Engineer: The target is an SRPBCC family protein from Alphaproteobacteria: MTYAHTAQAIADVATSADVLFDYLDDQASLGSHMQKPSMMMLGGRMSYEFDEARGRTVGSVIRMRGNILGLVLSVEEVITERQPPRRKVWETRGRSNLLAIGAYRMGFEIIALGRAASRLRVFIDYDYPAAIAAKFLGPMFGPIYARWCVNRMANDATNAFEGSARS

The starting binder is: NHLPSNFRVYPSPQQAIFVADAAIITYLLRKAESGDGEIDEEEFEDVMDEAMDMYEDEMQEEMEEAAAEEEQ

In silico complex, binder last:
């Protein structure tokens, strides 16, 4: 453990561990579609670059870059653990240029509760940004983002499989 | 009628760190306009939800455009 802060969310999801892992593991399917200007970025652009493994092996690298109103954002992630259907972990590598948080390690764990039910834990361990310009933004917004992020991921998964027992 | 879950496969929240940074900018601009300098956690969370919903809508539109192009 090298990170000063942590957040997690736990939720039960109405699907098998295998299906839930596959849903969460697919990080590359939208990368080619995300290079157009975005209203969310106030007209700026985002790009996601995946290596040949496309986030599905340990050591796979994901590079993310973007801009908003001339501010350049960047981060590089590497997959550090992947054990289908139970666990996946990724971590920042190198220097990032972000406002809310600095270096982080994020991931999820899945425990099968039955053939159609799983328990999901989403976590993020993180530091505040080191850059002087973002030094005050991190303590102010970072903890809020971290809680929002893990809760949103867990809730999205729960909602995605709500009612799936009808299949 | 139920769509397969893969129709809505957006980047996970970890890929939306730029959503958070954009939300910070948007929130601070709104605070500067109102003249209220006090940070409100719930207000910021609402801005992040708005930004993420906007991002998801943009991605859904791109996925629909890509599917239509494959039919041609």
């Amino acid at each position: 453990m090298t990170y000063a802060h942590t957040a997690q969310a736990i939720a039960d999801v109405a699907t098998s561990a295998d299906v839930l892992f596959d849903y969460l593991d697919d990080q590359a399917s939208l990368g080619s579609h995300m290079q157009k200007p975005s209203m969310m970025m106030l007209g700026g652009r985002m790009s996601y670059e995946f290596d040949e493994a496309r986030g599905r092996t340990v050591g796979s690298v994901i590079r993310m870059r973007g801009n908003i109103l001339g501010l350049v954002l960047s981060v590089e992630e590497v997959i550090t653990e992947r054990q289908p259907p139970r666990r996946k972990v990724w971590e920042t590598r190198g220097r990032s240029n972000l406002l809310a948080i600095g270096a982080y390690r994020m991931g999820f764990e899945i425990i099968a509760l039955g053939r159609a039910a799983s328990r999901l834990r989403v976590f993020i361990d993180y530091d505040y940004p080191a850059a002087i310009a973002a030094k005050f933004l991190g303590p102010m917004f970072g903890p809020i983002y971290a809680r929002w992020c893990v809760n949103r991921m867990a809730n999205d998964a729960t909602n995605a499989f709500e009612g799936s027992a009808r299949s | 009628n139920h769509l397969p879950s893969n129709f809505r496969v957006y980047p996970s929240p970890q890929q939306a760190i730029f959503v958070a940074d954009a939300a910070i900018i948007t929130y601070l601009l709104r605070k500067a306009e109102s003249g209220d300098g006090e940070i409100d956690e719930e207000e910021f969370e609402d801005v992040m939800d708005e930004a993420m919903d906007m991002y998801e809508d943009e991605m859904q539109e791109e996925m629909e455009e890509a599917a239509a192009e494959e039919e041609q």

Analyst: All structures and binding outcomes here are predictions, with no affinity measurements behind them.

Engineer: What comes of changing the binder's V to I at position 19 and E to V at position 58?

Analyst: Computed binding goes down, so the starting design remains the template. Binder E58 hydrogen-bonds to target S38 and the backbone of M39 and M40, which valine's side chain cannot do. That loss is a likely cause, though the change at 19 is not separated from it.

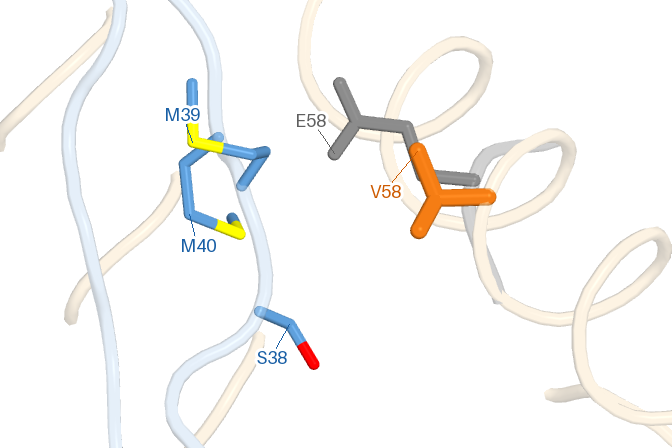
E to V at position 58 beside target S38, M39 and M40, with the old side chain gray, the new one orange and target residues blue. Each close-up shows one of several predicted models, with close polar atoms joined by dashes; the text goes by what most predictions agree on, which may be fewer bonds.

Engineer: And A to W at position 22?

Analyst: It is predicted to be damaging. Alanine only grazes target M40, M41 and I68, whereas tryptophan hydrogen-bonds to the M40 backbone and rests against the other two. Binder Y55 loses target M46, so accommodating the ring may cost contact elsewhere.

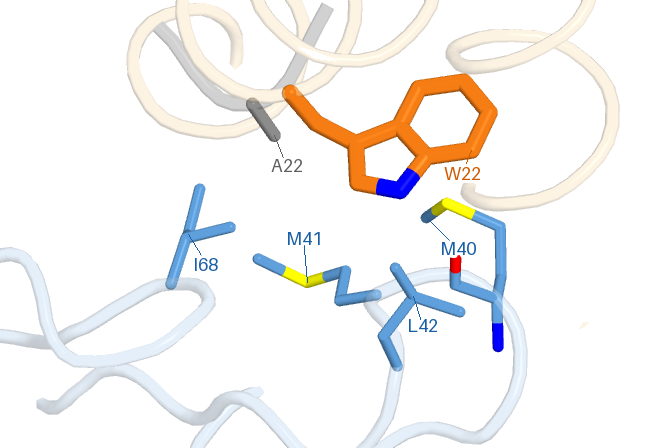
A to W at position 22, with target M40, M41, L42 and I68.

Engineer: How about A to M at position 16 with Y to L at position 55?

Analyst: Computed binding goes up, and this mutant becomes the template. Binder A16 hardly reaches target Y145, while methionine extends to W148, C149, R152 and M153, plausibly filling a largely nonpolar space. Binder L55 keeps target M34 and M40 but gives up M46. Neither change can be credited alone.

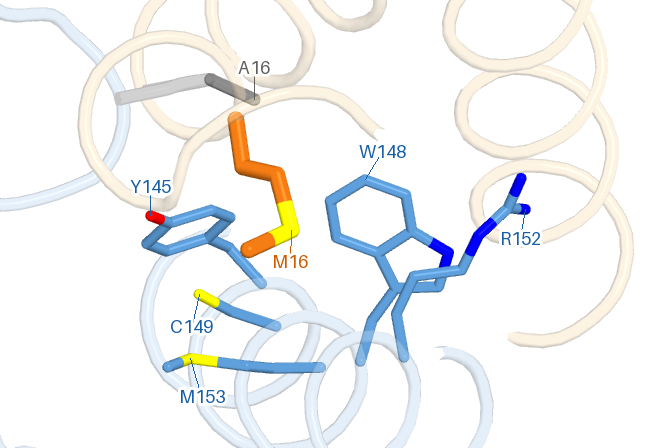
A to M at position 16, with target Y145, W148, C149, R152 and M153.

Engineer: What about I to Y at position 24 and M to F at position 52?

Analyst: The pair is predicted to be severely damaging and is dropped. In the template, binder I24 nestles among target L99, A100, L137 and F141, and binder M52 lies against target W148 and R152. The rings may fit poorly, but the mutant cannot be placed reliably, so its contacts are unknown.

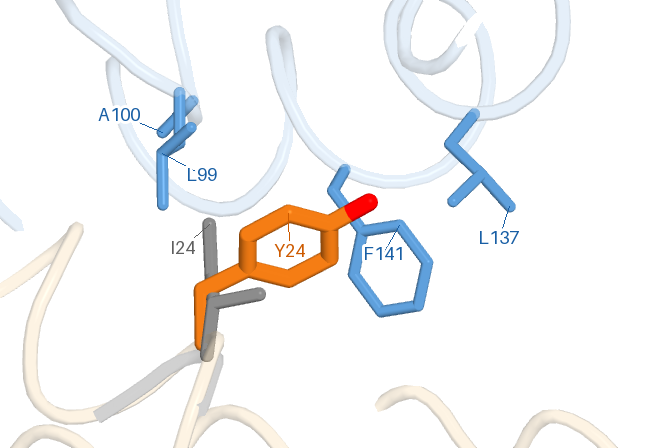
I to Y at position 24, with target L99, A100, L137 and F141.

Engineer: What does D to Q at position 49 do?

Analyst: It is predicted to be tolerated, without displacing the template. Aspartate hydrogen-bonds to target W148 and forms a salt bridge with R152, while glutamine just brushes R152. Those polar links appear dispensable.

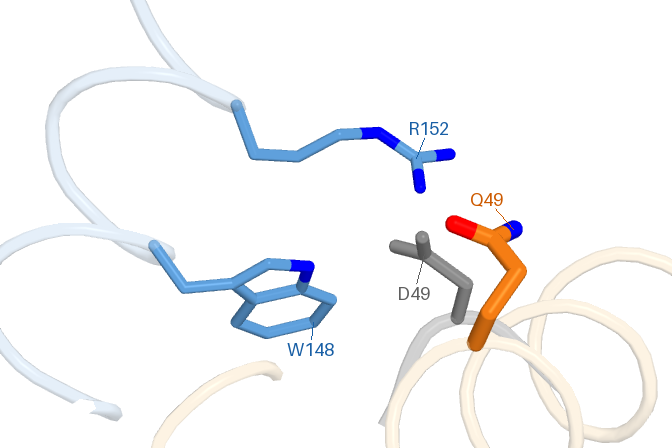
D to Q at position 49, with target W148 and R152.

Engineer: And P to H at position 13 with E to Q at position 62?

Analyst: Computed binding holds about level, so neither is kept. Like proline, binder H13 touches target W90 and M106, but it trades M153 for a hydrogen bond to Q27. Binder residue 62 moves from target H33 to K36.

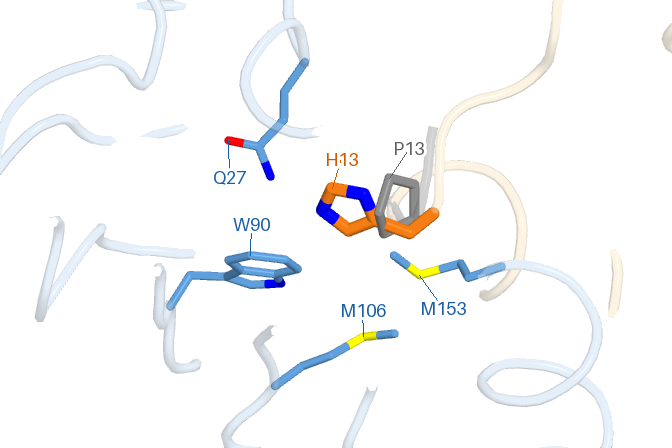
P to H at position 13, with target Q27, W90, M106 and M153.

Engineer: How does F to K at position 18 fare with A to L at position 51?

Analyst: This mutant is predicted to be damaging and is set aside. Binder F18 occupies a mostly hydrophobic patch including target M41, M46, M64, L73 and L98. Lysine keeps M46 and M64 and hydrogen-bonds to the R65 backbone, but its charged chain probably replaces the ring poorly. Binder residue 51 touches target M40 either way, and its share is unknown.

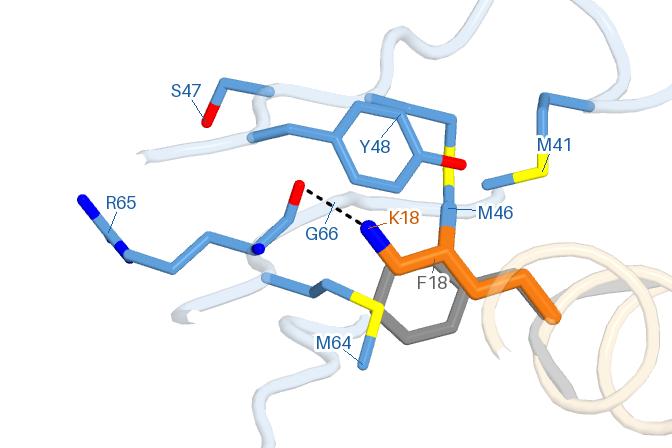
F to K at position 18, with target M41, M46, M64 and R65.

Engineer: What follows from Q to S at position 15 and E to F at position 45?

Analyst: Computed binding goes down, and the template stands. Binder S15 hydrogen-bonds to target Y48, which glutamine leans against, and binder F45 adds target W148 to the existing I144 contact. Binder A22 loses target M40, but the contacts do not clearly explain the decline.

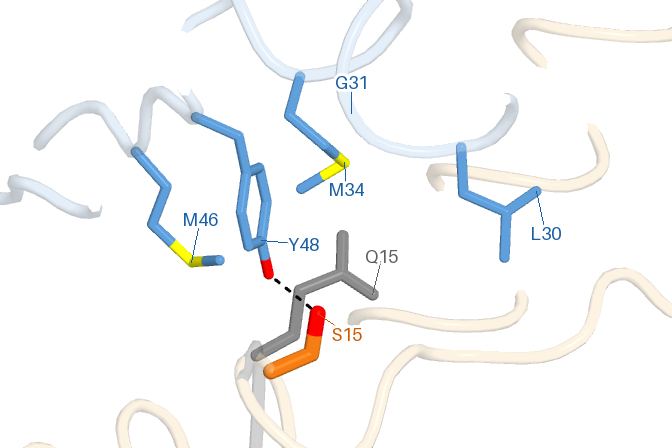
Q to S at position 15, with target M34, M46 and Y48.

Engineer: And Y to W at position 10?

Analyst: The change is predicted to be tolerated but is not adopted. From this binder loop, either aromatic ring meets target Y23 and D156.

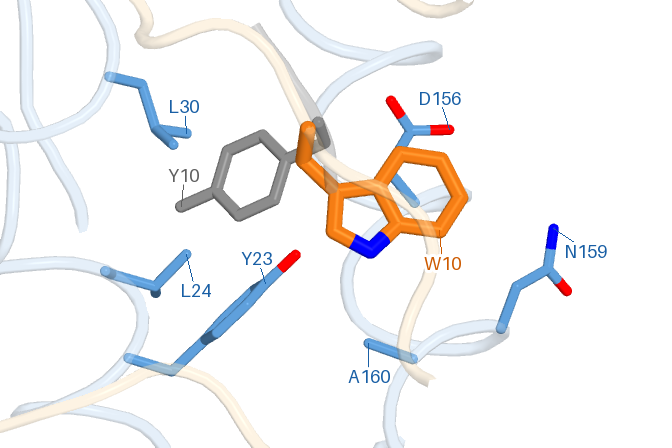
Y to W at position 10, with target Y23, D156, N159 and A160.

Engineer: What about E to D at position 62?

Analyst: Computed binding is essentially unchanged, as is the template. The shorter acid leaves target H33 for a salt bridge with K36, apparently an even trade.

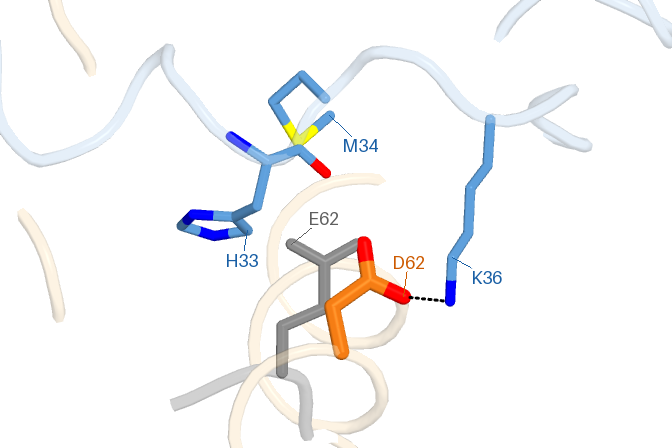
E to D at position 62, with target H33, M34 and K36.

Engineer: How does A to L at position 22 fare?

Analyst: Leucine is predicted to be damaging, so alanine stays. The larger side chain retains target M40 and M41 and adds L42 and I68. However, binder V19 loses target M40 and binder D21 loses target L98, which may outweigh the gains.

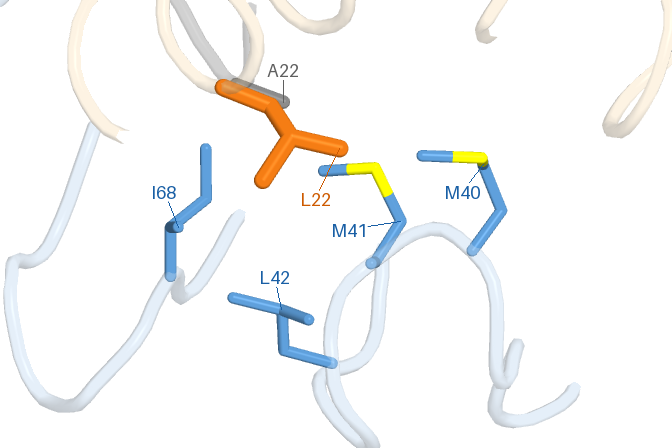
A to L at position 22, with target M40, M41, L42 and I68.

Engineer: And F to K at position 7 with A to F at position 22?

Analyst: Together they are predicted to be tolerated, though not carried forward. Binder F22 reaches the same target residues as leucine. Binder K7 skims target A160, where F7 has no stable partner. Size alone therefore seems not to explain the results at 22, although the change at 7 could mask a cost.

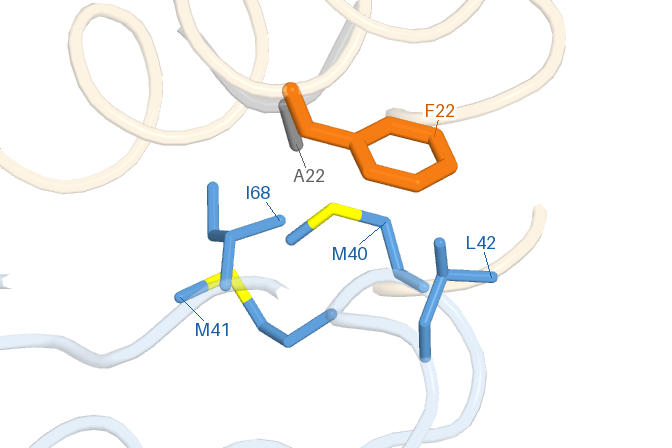
A to F at position 22, with target M40, M41, L42 and I68.

Engineer: What does E to D at position 56 do?

Analyst: Computed binding stays about the same, and the template keeps glutamate. Aspartate preserves the salt bridge to target R152 and no longer sits near the negative charge of target D156, suggesting that repulsion costs little.

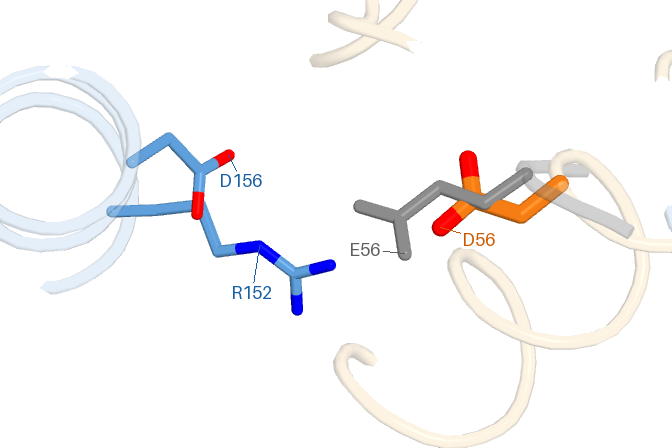
E to D at position 56, with target R152 and D156.

Engineer: How about R to H at position 8 and I to F at position 24?

Analyst: Computed binding goes down sharply, and both are discarded. Binder residue 8 loses only a faint contact with target Y23. Binder F24 keeps target L99, L137 and F141 but loses A100. Both mutants with a ring at 24 fare badly, suggesting that isoleucine's shape matters, though each carries a second change.

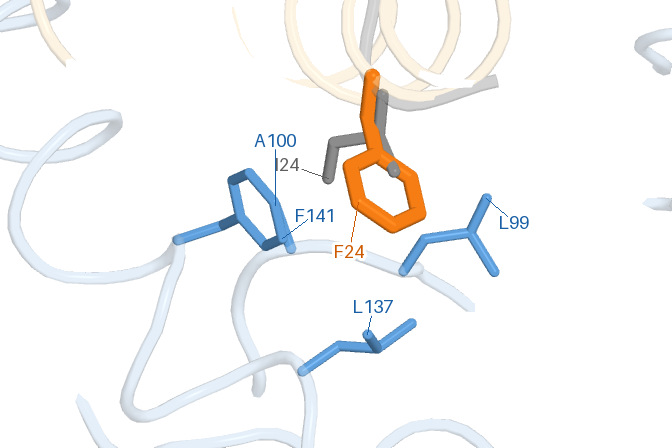
I to F at position 24, with target L99, A100, L137 and F141.

Engineer: And A to H at position 51?

Analyst: It is predicted to be advantageous and joins the template. Alanine simply touches target M40. Histidine keeps that contact, reaches L42 and hydrogen-bonds to the M40 backbone. A ring with polar nitrogens plausibly suits this target loop, which offers both greasy side chains and an available backbone. Contacts also shift around binder Q14 and F18.

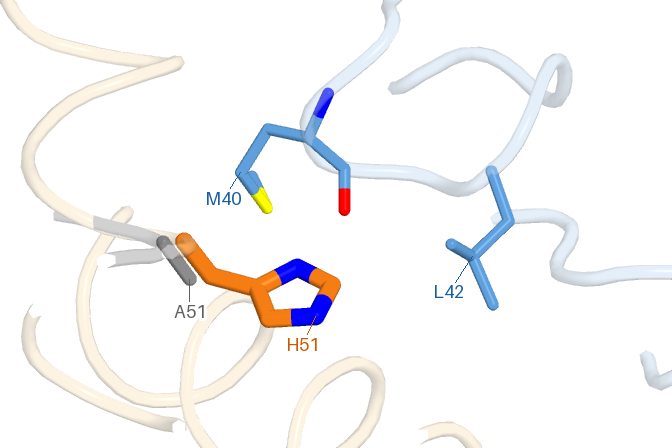
A to H at position 51, with target M40 and L42.

Engineer: What about I to F at position 39 with D to E at position 53?

Analyst: The pair is predicted to be tolerated, leaving the template as it is. Binder F39 adds target I144 to isoleucine's M140 and F141 without evident benefit. Neither acid at 53 has a lasting target contact.

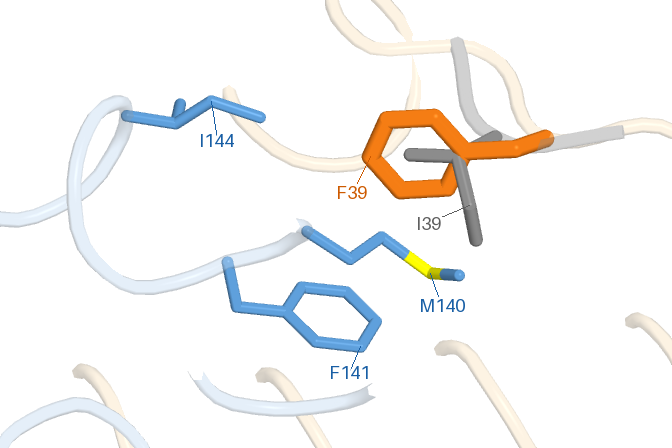
I to F at position 39, with target M140, F141 and I144.

Engineer: What comes of T to I at position 26 and H to L at position 51?

Analyst: Computed binding goes down, so neither is retained. Binder I26 meets target L42 more fully than threonine does, but binder L51 loses both L42 and the hydrogen bond to the target M40 backbone. This fits a role for histidine's polar ring without isolating it.

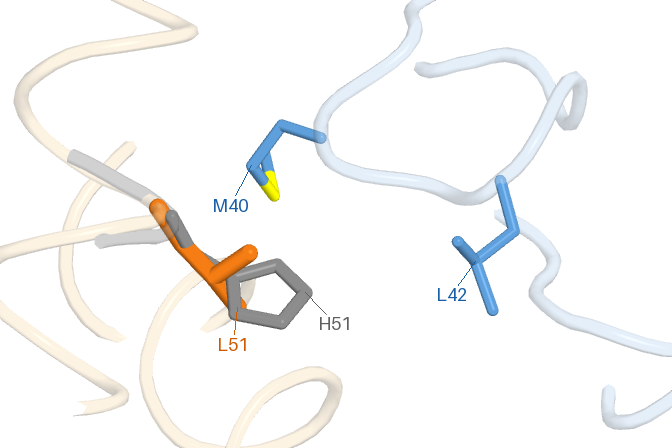
H to L at position 51, with target M40 and L42.

Engineer: And M to I at position 16 with I to F at position 39?

Analyst: This mutant is predicted to be tolerated, and the template stays. Binder I16 keeps target W148, C149 and M153, loses R152, and gains Y145, including a hydrogen bond from its own backbone. Binder F39 again adds target I144. Position 16 seems to accept more than one hydrophobic shape.

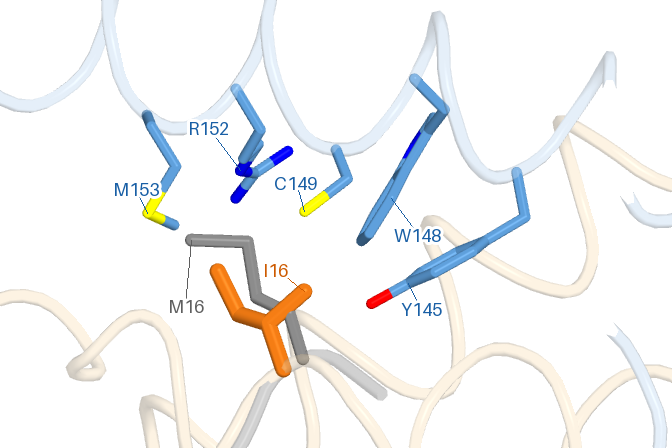
M to I at position 16, with target Y145, W148, C149, R152 and M153.

Engineer: What does D to T at position 21 do?

Analyst: It is predicted to be severely damaging, so aspartate stays. Threonine still touches target L73 and L99 but loses the hydrogen bonds to the L99 and A100 backbone. A carboxylate can accept bonds from neighboring backbone NH groups, so binder D21 probably anchors the first helix to this loop.

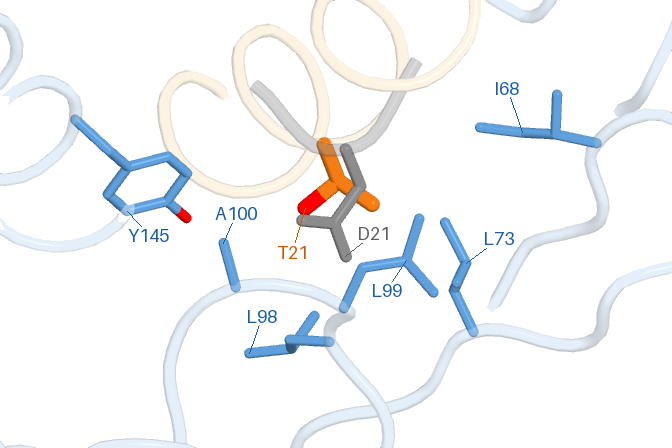
D to T at position 21, with target L73, L98, L99 and A100.

Engineer: Which design is best overall?

Analyst: The one carrying A to M at position 16, A to H at position 51 and Y to L at position 55. Its computed binding is far above the starting design's, and its interface is confidently predicted.

Its sequence is: NHLPSNFRVYPSPQQMIFVADAAIITYLLRKAESGDGEIDEEEFEDVMDEHMDMLEDEMQEEMEEAAAEEEQ

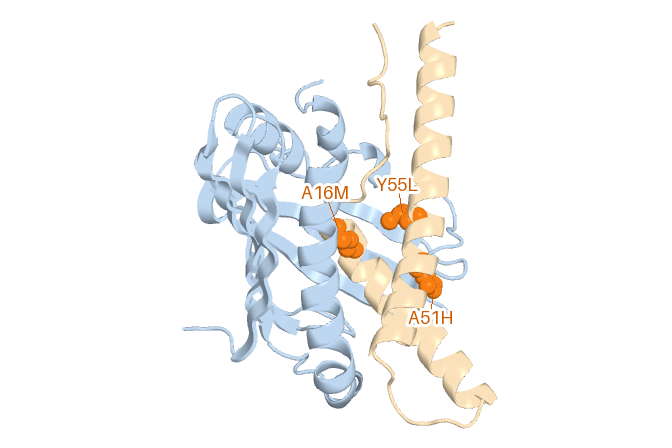
The final complex, with the target pale blue, the binder pale orange and side chains that differ from the start as orange spheres.

Engineer: What does this target want from a binder?

Analyst: The predictions favor a hydrophobic face on two helices, with polar groups placed to meet the backbone of target loops. The clearest cases are binder D21 against target L99 and A100, and binder H51 against target M40. Binder E58 may serve similarly near target M39.

Paired changes suggest a sizable nonpolar residue such as methionine or isoleucine at binder position 16, phenylalanine at 18 and isoleucine at 24, with leucine suitable at 55. Alanine suffices at 22, where nothing larger that appears here improves computed binding. Adjusting the salt bridges at 49, 56 and 62 makes little predicted difference.

The predictions argue against tryptophan or leucine at 22, probably against a charge at 18 or an aromatic ring at 24, and above all against giving up aspartate's hydrogen bonds at 21.